The target was ribosome-binding factor A from Opitutus terrae, a bacterial protein that assists maturation of the small ribosomal subunit. The site spanned several strands, adjoining loops and helices, including one near the C terminus. All structures and binding outcomes were computed, and none was measured.

Target sequence: MSNRTLRVNELIQRELSEILRKRYQSEATAITITELRVAPDLRDARVFVSIVGSAEEQDEKLRWLRAHAGELRYEVGRRIVLKYLPKFEYVLDHSPEKSARILQVLDEIDRQTPPRPEAEND

Starting binder, a 124-residue nanobody: QVQLVESGGGSVQAGGSLRLSCAASGSIFSLDVMAWFRQAPGKGREGVAVINNKAGYADAVKGRFTISQDNAKNTLYLQMNSLKPEDTAMYYCAAFQIGLLYPNGGIRVKKQYWGQGTQVTVSS

Here is the predicted structure of the unmutated complex.
Amino acid sequence: MSNRTLRVNELIQRELSEILRKRYQSEATAITITELRVAPDLRDARVFVSIVGSAEEQDEKLRWLRAHAGELRYEVGRRIVLKYLPKFEYVLDHSPEKSARILQVLDEIDRQTPPRPEAEND
Amino acid sequence: QVQLVESGGGSVQAGGSLRLSCAASGSIFSLDVMAWFRQAPGKGREGVAVINNKAGYADAVKGRFTISQDNAKNTLYLQMNSLKPEDTAMYYCAAFQIGLLYPNGGIRVKKQYWGQGTQVTVSS
């Protein structure tokens, strides 16, 4: 990872976190940006978030972030000077224990589901 | 459209190491997790490791296998150390978009993509 890419990741993450904290206090109280990674083509950035709450609350806050992704991107663009600002793709940052449980669930789903790589067998 | 291509399989003696790679093409940034699965002869396919930001592992491989991701190359890796004959299987790379279910806190699979697999054979 180049020094320029590392600085861009850190700059965007800092500004986005500040926007959430100051302009969207009530909506973003339980949301923390844990990491931001710009894609190799510089068109997208994956934004990892930790959300405190039940599964329902996590989904609700994630939906809110995605619904406001354009507005949040616009606000970041007003604060920093970049040749091109990537689109933000928000993803939950799961704990190692949650990741292991996700693997178990995916494993179970796979065992229950008939083989189907786009098998339009119906 | 996402395509996944595995490489790095081969034959190795017990106790040896291999590193599998999975090259991803297409737009993967909306996918939530990537994973490795394996299928041994005469058995069903089973999950081996998963990664989002943090990794999770099946008990049988914990401490021996390490999943990692290089976003700069859109590549997923599985470092396999201390290999045993029981690790002999076809290894598949997979990627998933998942959703949360209410009220039980489960998950559902919205989208999934699979590679065609790479063979790992561990001899005694």

Residues were numbered sequentially along each chain, without an antibody numbering scheme. Each mutant was made from, and compared with, the best design so far, termed the template.

## Mutant 1

The CDR2 replacement p.Asn52Glu weakened predicted affinity. Binder Asn52 had rested against target Phe48 and hydrogen-bonded to the Leu92 backbone, whereas glutamate only grazed these residues. Binder Ile28, Asp32 and Asn53 also lost polar links to target Arg46, Arg66 and Glu35, respectively. The longer, charged side chain probably fitted poorly beside these largely nonpolar neighbors.

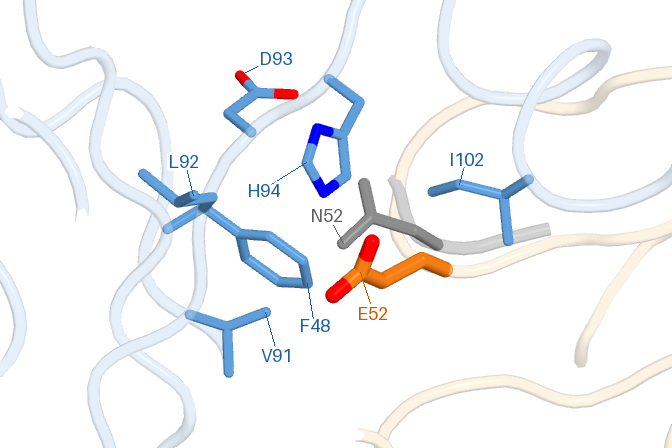
p.Asn52Glu (old side chain gray, new orange) near target Phe48, Leu92 and His94 (blue). These views use one predicted model apiece and draw its polar contacts as dashes; the text follows the consensus of the predictions, so the two can differ.

## Mutant 2

For modelled binding, p.Asn52Ser was unfavorable. Serine kept neither the packing on target Phe48 nor the bond to Leu92, and binder Asn53 lost its hydrogen bond to target Arg37. The hydroxyl was perhaps too short to stand in for the amide.

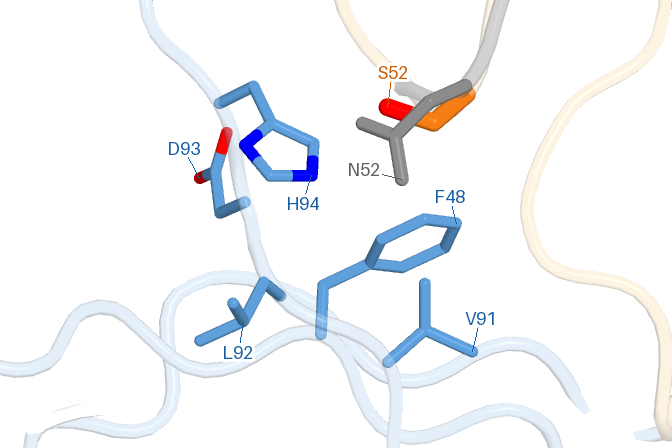
p.Asn52Ser near target Phe48, Leu92 and Asp93.

## Mutant 3

With p.Ala55Pro in CDR2, predicted binding stayed about level. Both residues merely brushed target Pro96 and Ser99, and the loop apparently tolerated proline's rigidity. The template was retained.

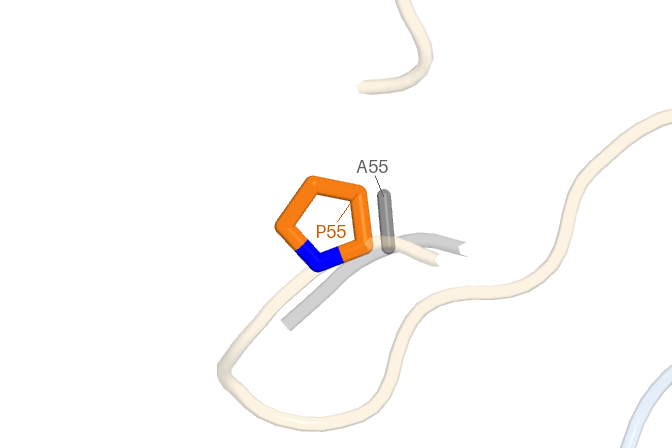
p.Ala55Pro, with no target residue close enough to be drawn.

## Mutant 4

The computed affinity of the p.Asn52Gly mutant rose above the template's, and the replacement was carried forward. Glycine gave up asparagine's packing and hydrogen bond, lying only loosely against target Arg37 and Phe48, so contacts did not explain the gain. Small size alone seemed insufficient, given the serine result; glycine's backbone freedom may have let CDR2 settle better.

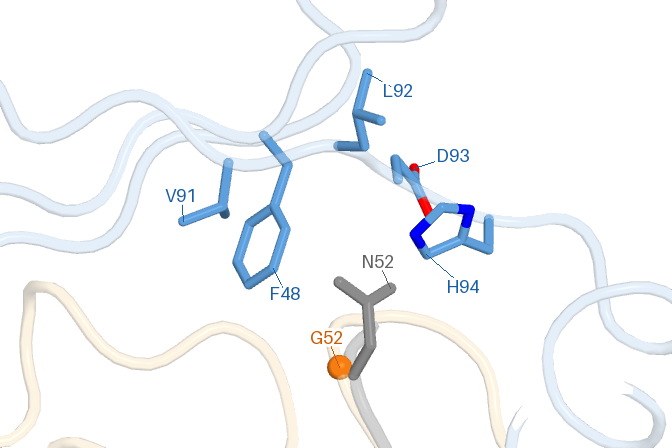
p.Asn52Gly near target Phe48, Val91 and Leu92.

## Mutant 5

The CDR3 replacement p.Tyr113Asp was predicted to be roughly neutral for binding and was not kept. Tyrosine had scarcely reached target Asn121, and aspartate found no stable partner, consistent with a peripheral position.

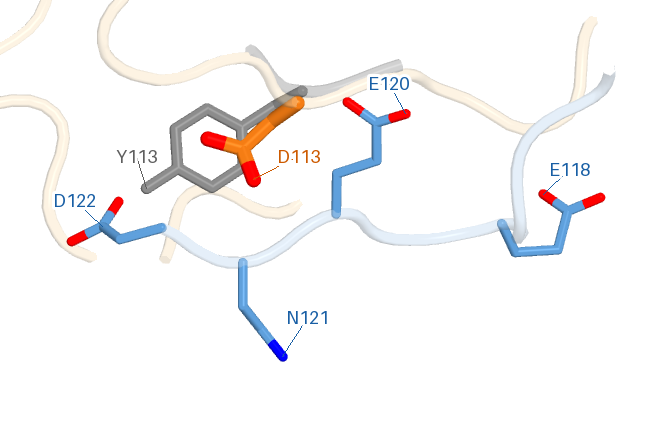
p.Tyr113Asp near target Glu120, Asn121 and Asp122.

## Mutant 6

Together, p.Phe29Ser in CDR1 and p.Ala55Gly in CDR2 greatly weakened predicted affinity. No reliable binding arrangement emerged. Binder Phe29 had lain across target Ala39, Asp44, Ala45, Arg46 and Glu89, while binder Ala55 had made little contact. Lost aromatic packing, a looser CDR2 or both could have been responsible.

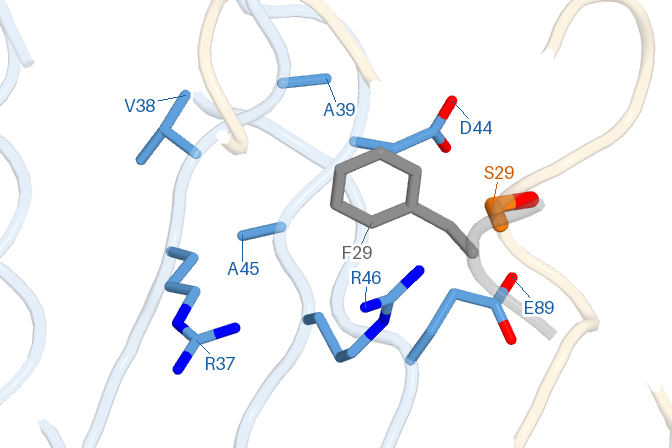
p.Phe29Ser, laid onto the earlier design's pose, near target Ala39, Asp44, Arg46 and Glu89.

## Mutant 7

The pair p.Phe29Ser and p.Tyr102Gly was favorable for modelled binding, and both entered the template. Binder Ser29 still packed against target Asp44 and Glu89. In CDR3, Tyr102 had contacted target Ala55, Glu56 and Asp59, hydrogen-bonding to the last; glycine only skimmed Ala55. A backbone hydrogen bond to target Arg46 passed from binder Ile28 to Leu31, and one between binder Gly105 and target Lys98 disappeared.

The loops may have reseated once both rings were gone, but neither replacement could be credited alone. Serine was evidently tolerable here, which cast suspicion on p.Ala55Gly in mutant 6 without establishing its role.

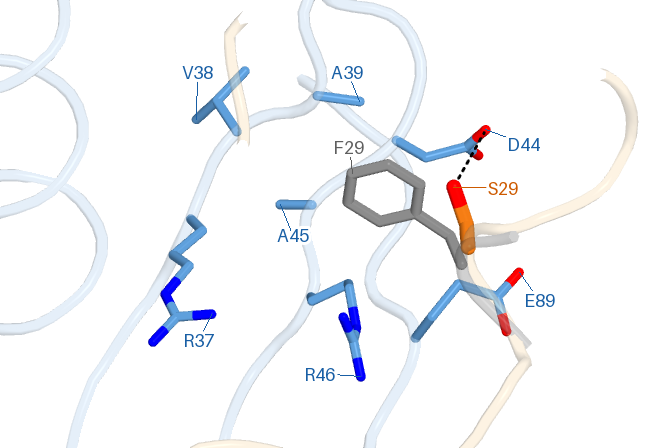
p.Phe29Ser near target Asp44, Arg46 and Glu89.

## Mutant 8

With p.Leu100Lys in CDR3, predicted binding fell sharply. Leucine had nestled against target Gln58, Asp59 and Leu92, and the mutant could not be placed with confidence. Despite the nearby acid, this spot probably needed leucine's shape and nonpolar surface more than a positive charge.

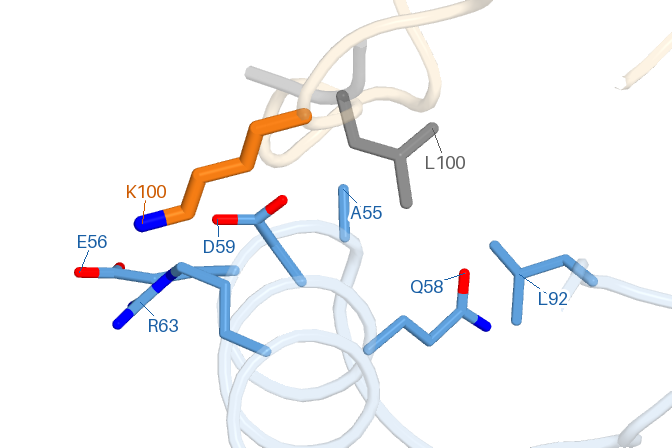
p.Leu100Lys, laid onto the earlier design's pose, near target Gln58, Asp59 and Leu92.

## Mutant 9

The computed affinity of the p.Pro103Tyr mutant sank far below the template's. No dependable complex was obtained. Proline had made only glancing contact with target Glu56, so its contribution may have been to hold CDR3 in shape.

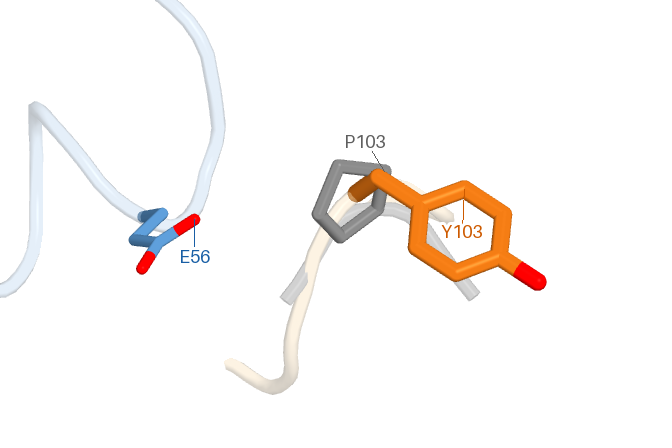
p.Pro103Tyr, laid onto the earlier design's pose, near target Glu56.

## Mutant 10

The CDR3 replacement p.Lys111Arg was predicted to be highly detrimental to binding. A faint contact with target Asp122 gave way to one with Asn121, and binder Asn71 lost a hydrogen bond to the target Val38 backbone. These changes did not readily explain so large an effect from a charge-preserving replacement.

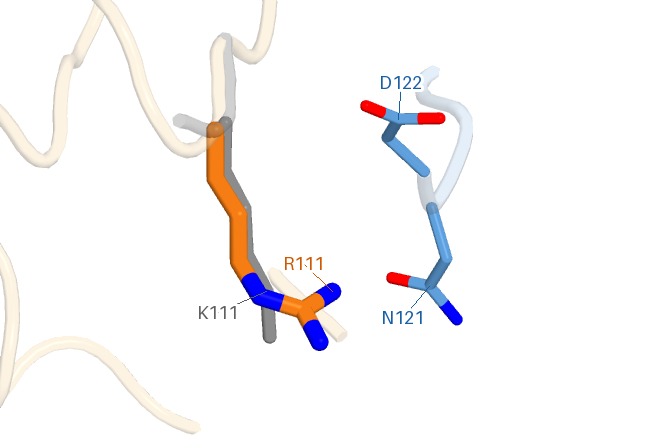
p.Lys111Arg near target Asn121 and Asp122.

## Mutant 11

Combining p.Leu100Thr and p.Gln112Asp in CDR3 severely weakened predicted affinity. The binding orientation became uncertain. Threonine was probably too short and polar to reproduce leucine's fit against target Gln58, Asp59 and Leu92. However, binder Gln112 had just reached target Glu120, which aspartate might repel, and the effects were not separated.

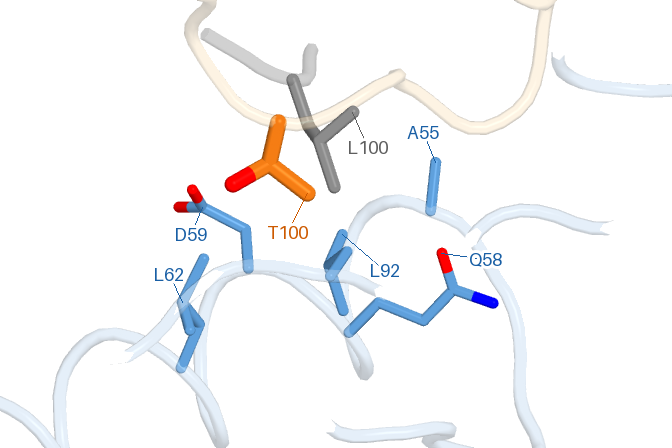
p.Leu100Thr, laid onto the earlier design's pose, near target Gln58, Asp59 and Leu92.

## Mutant 12

The pair p.Leu100Ile and p.Leu101Tyr was strongly unfavorable for modelled binding. Again, no trustworthy pose resulted. Isoleucine preserved hydrophobicity but branches nearer the backbone, possibly spoiling the fit at target Leu92. Tyrosine added bulk where binder Leu101 had lightly touched target Ala55 and Glu56, so either replacement could have contributed.

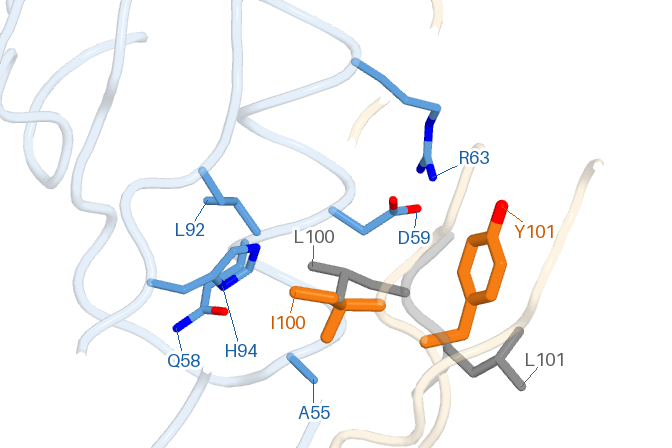
p.Leu100Ile and p.Leu101Tyr near target Ala55, Asp59 and Leu92.

## Mutant 13

With p.Lys110Asp in CDR3, predicted binding rose, and the mutant became the template. Binder Lys110 had sat near the similarly charged target Arg66. Aspartate formed no lasting contact, so relief of repulsion was a likelier explanation than a new salt bridge. Binder Asn104 also gained packing against target Ile109.

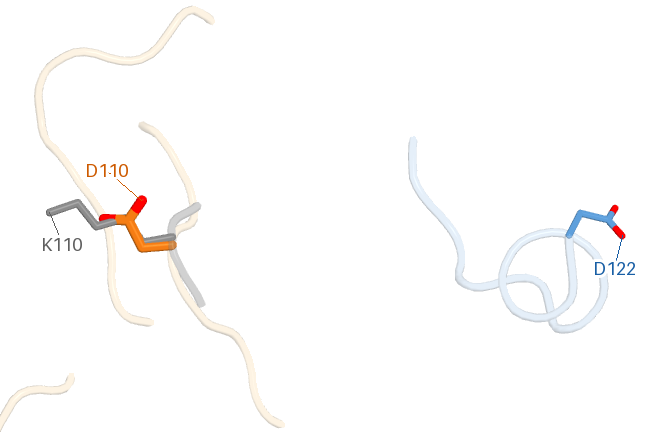
p.Lys110Asp near target Asp122.

## Mutant 14

The computed affinity of the CDR2 mutant carrying p.Gly56Phe and p.Tyr57Phe dropped far below the template's. Binder Phe56 packed against target Ser99, Ala100 and Leu103, which glycine had only skirted, while position 57 stayed marginal. Binder Arg45 and Ile107 gained packing too, but Lys54 lost its packing on target Ser95 and Pro96, and Phe37 on target Asp107. The added ring may have shifted the binder along the helix, although the lost hydroxyl could also have mattered.

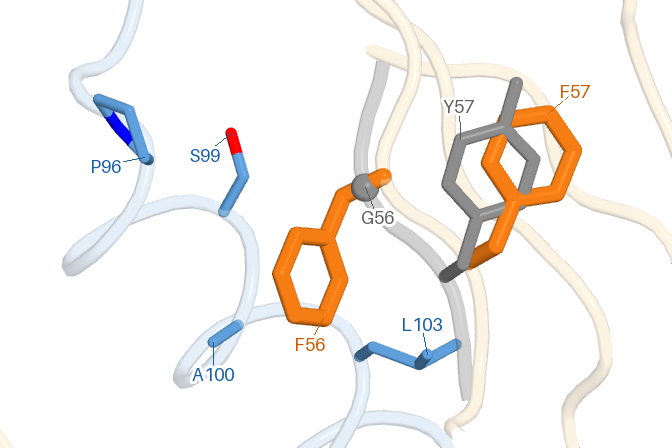
p.Gly56Phe and p.Tyr57Phe near target Pro96, Ser99, Ala100 and Leu103.

## Mutant 15

The CDR3 replacement p.Val109Met was expected to be about neutral for binding and was not adopted. Methionine packed against target Leu106 and Ile109, which valine had hardly reached. Binder Asn53 meanwhile lost its hydrogen bond to target Glu35, perhaps offsetting the extra hydrophobic contact.

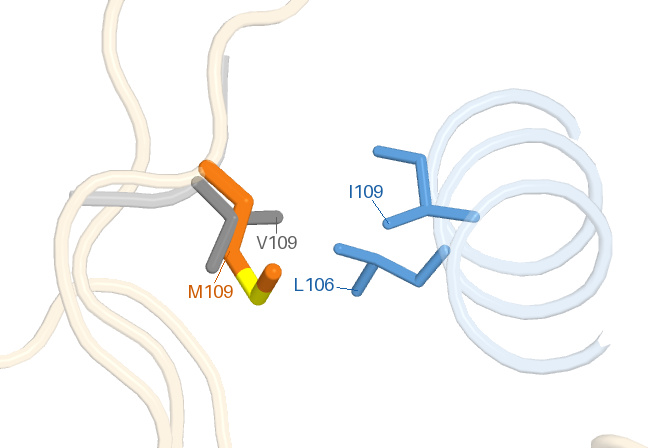
p.Val109Met near target Leu106 and Ile109.

## Mutant 16

In CDR1, p.Val33Asp greatly weakened predicted affinity. A slight contact with target Leu106 was exchanged for one with His94, and binder Ile98 no longer packed against target Ile102. A charge beside the helix's hydrophobic face plausibly disturbed the surrounding fit.

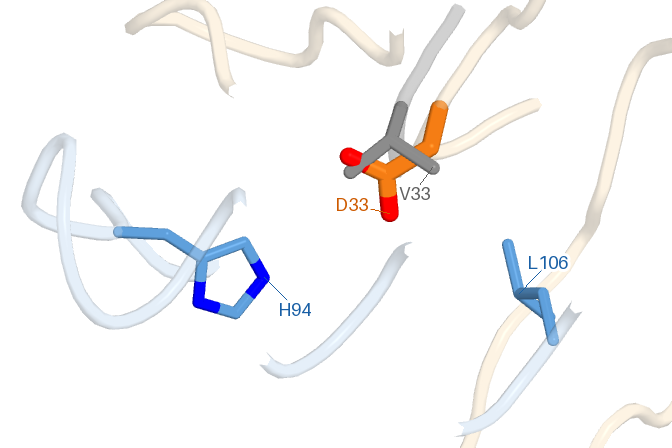
p.Val33Asp near target His94 and Leu106.

## Mutant 17

The CDR2 pair p.Gly52Asp and p.Asn53Lys was highly unfavorable for modelled binding. The complex could not be reliably predicted. Binder Asn53 had packed on target Phe48 and hydrogen-bonded to Glu35, Arg37 and Asp93. Its amide can both donate and accept hydrogen bonds, whereas lysine only donates and might repel Arg37. Aspartate also reintroduced a side chain where glycine had been preferred, leaving the cause unresolved.

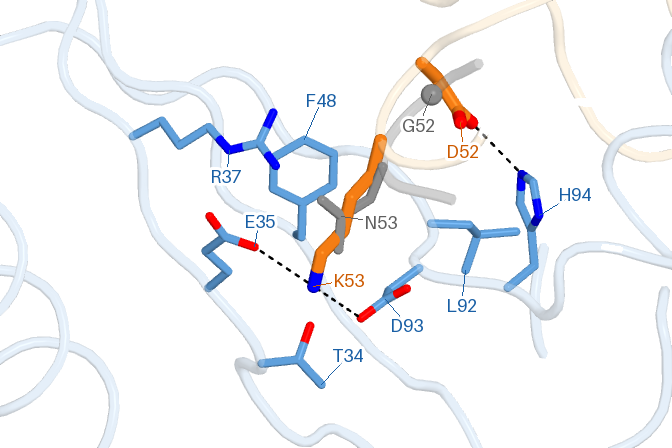
p.Gly52Asp and p.Asn53Lys near target Glu35, Arg37, Phe48 and Asp93.

## Mutant 18

With p.Ser29Asp in place, predicted binding fell steeply. No convincing pose remained. In this template, serine had packed against target Asp44 and made a backbone hydrogen bond to Arg46. Both serine and phenylalanine had been accommodated here, suggesting that the difficulty was a negative charge near target Asp44 and Glu89.

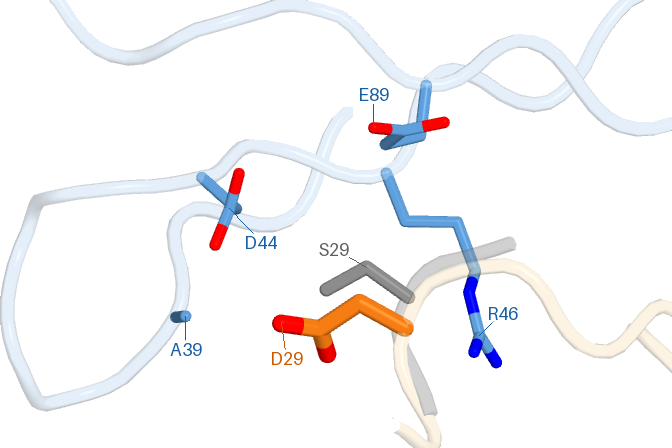
p.Ser29Asp near target Asp44, Arg46 and Glu89.

## Resulting design

The best design was mutant 13, which carried p.Phe29Ser, p.Asn52Gly, p.Tyr102Gly and p.Lys110Asp. Its interface was modelled with confidence, and it was predicted to bind far better than the starting nanobody.

Final sequence: QVQLVESGGGSVQAGGSLRLSCAASGSISSLDVMAWFRQAPGKGREGVAVIGNKAGYADAVKGRFTISQDNAKNTLYLQMNSLKPEDTAMYYCAAFQIGLLGPNGGIRVDKQYWGQGTQVTVSS

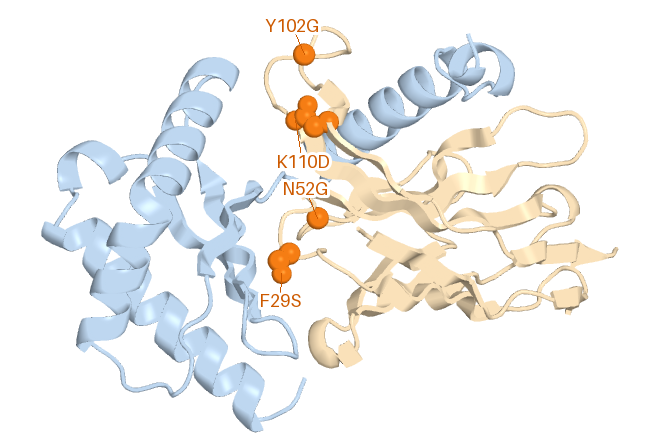
The whole final complex, with the target pale blue, the binder pale orange and side chains differing from the start as orange spheres.

The predictions favored hydrophobic cover for target Ile102, Leu103, Val105 and Leu106, supplied by binder Phe37, Val50, Phe96, Ile98 and Ile107, with a salt bridge from binder Arg45 to target Asp110. They also favored a polar network, in which binder Asn53 bonded to target Glu35, Arg37 and Asp93, and binder Lys54 paired with Asp93. Most of these binder positions were never varied, so their roles were inferred from structure.

Among the binder positions tested, the models preferred glycine at 52, leucine at 100, proline at 103, lysine at 111 and aspartate over lysine at 110, as well as serine at 29 jointly with glycine at 102. They disfavored acidic side chains at 29, 33 and 52, and paired phenylalanines at 56 and 57. Additional contact did not by itself raise predicted affinity; the favored designs instead shed bulk or a like charge while preserving the central contacts.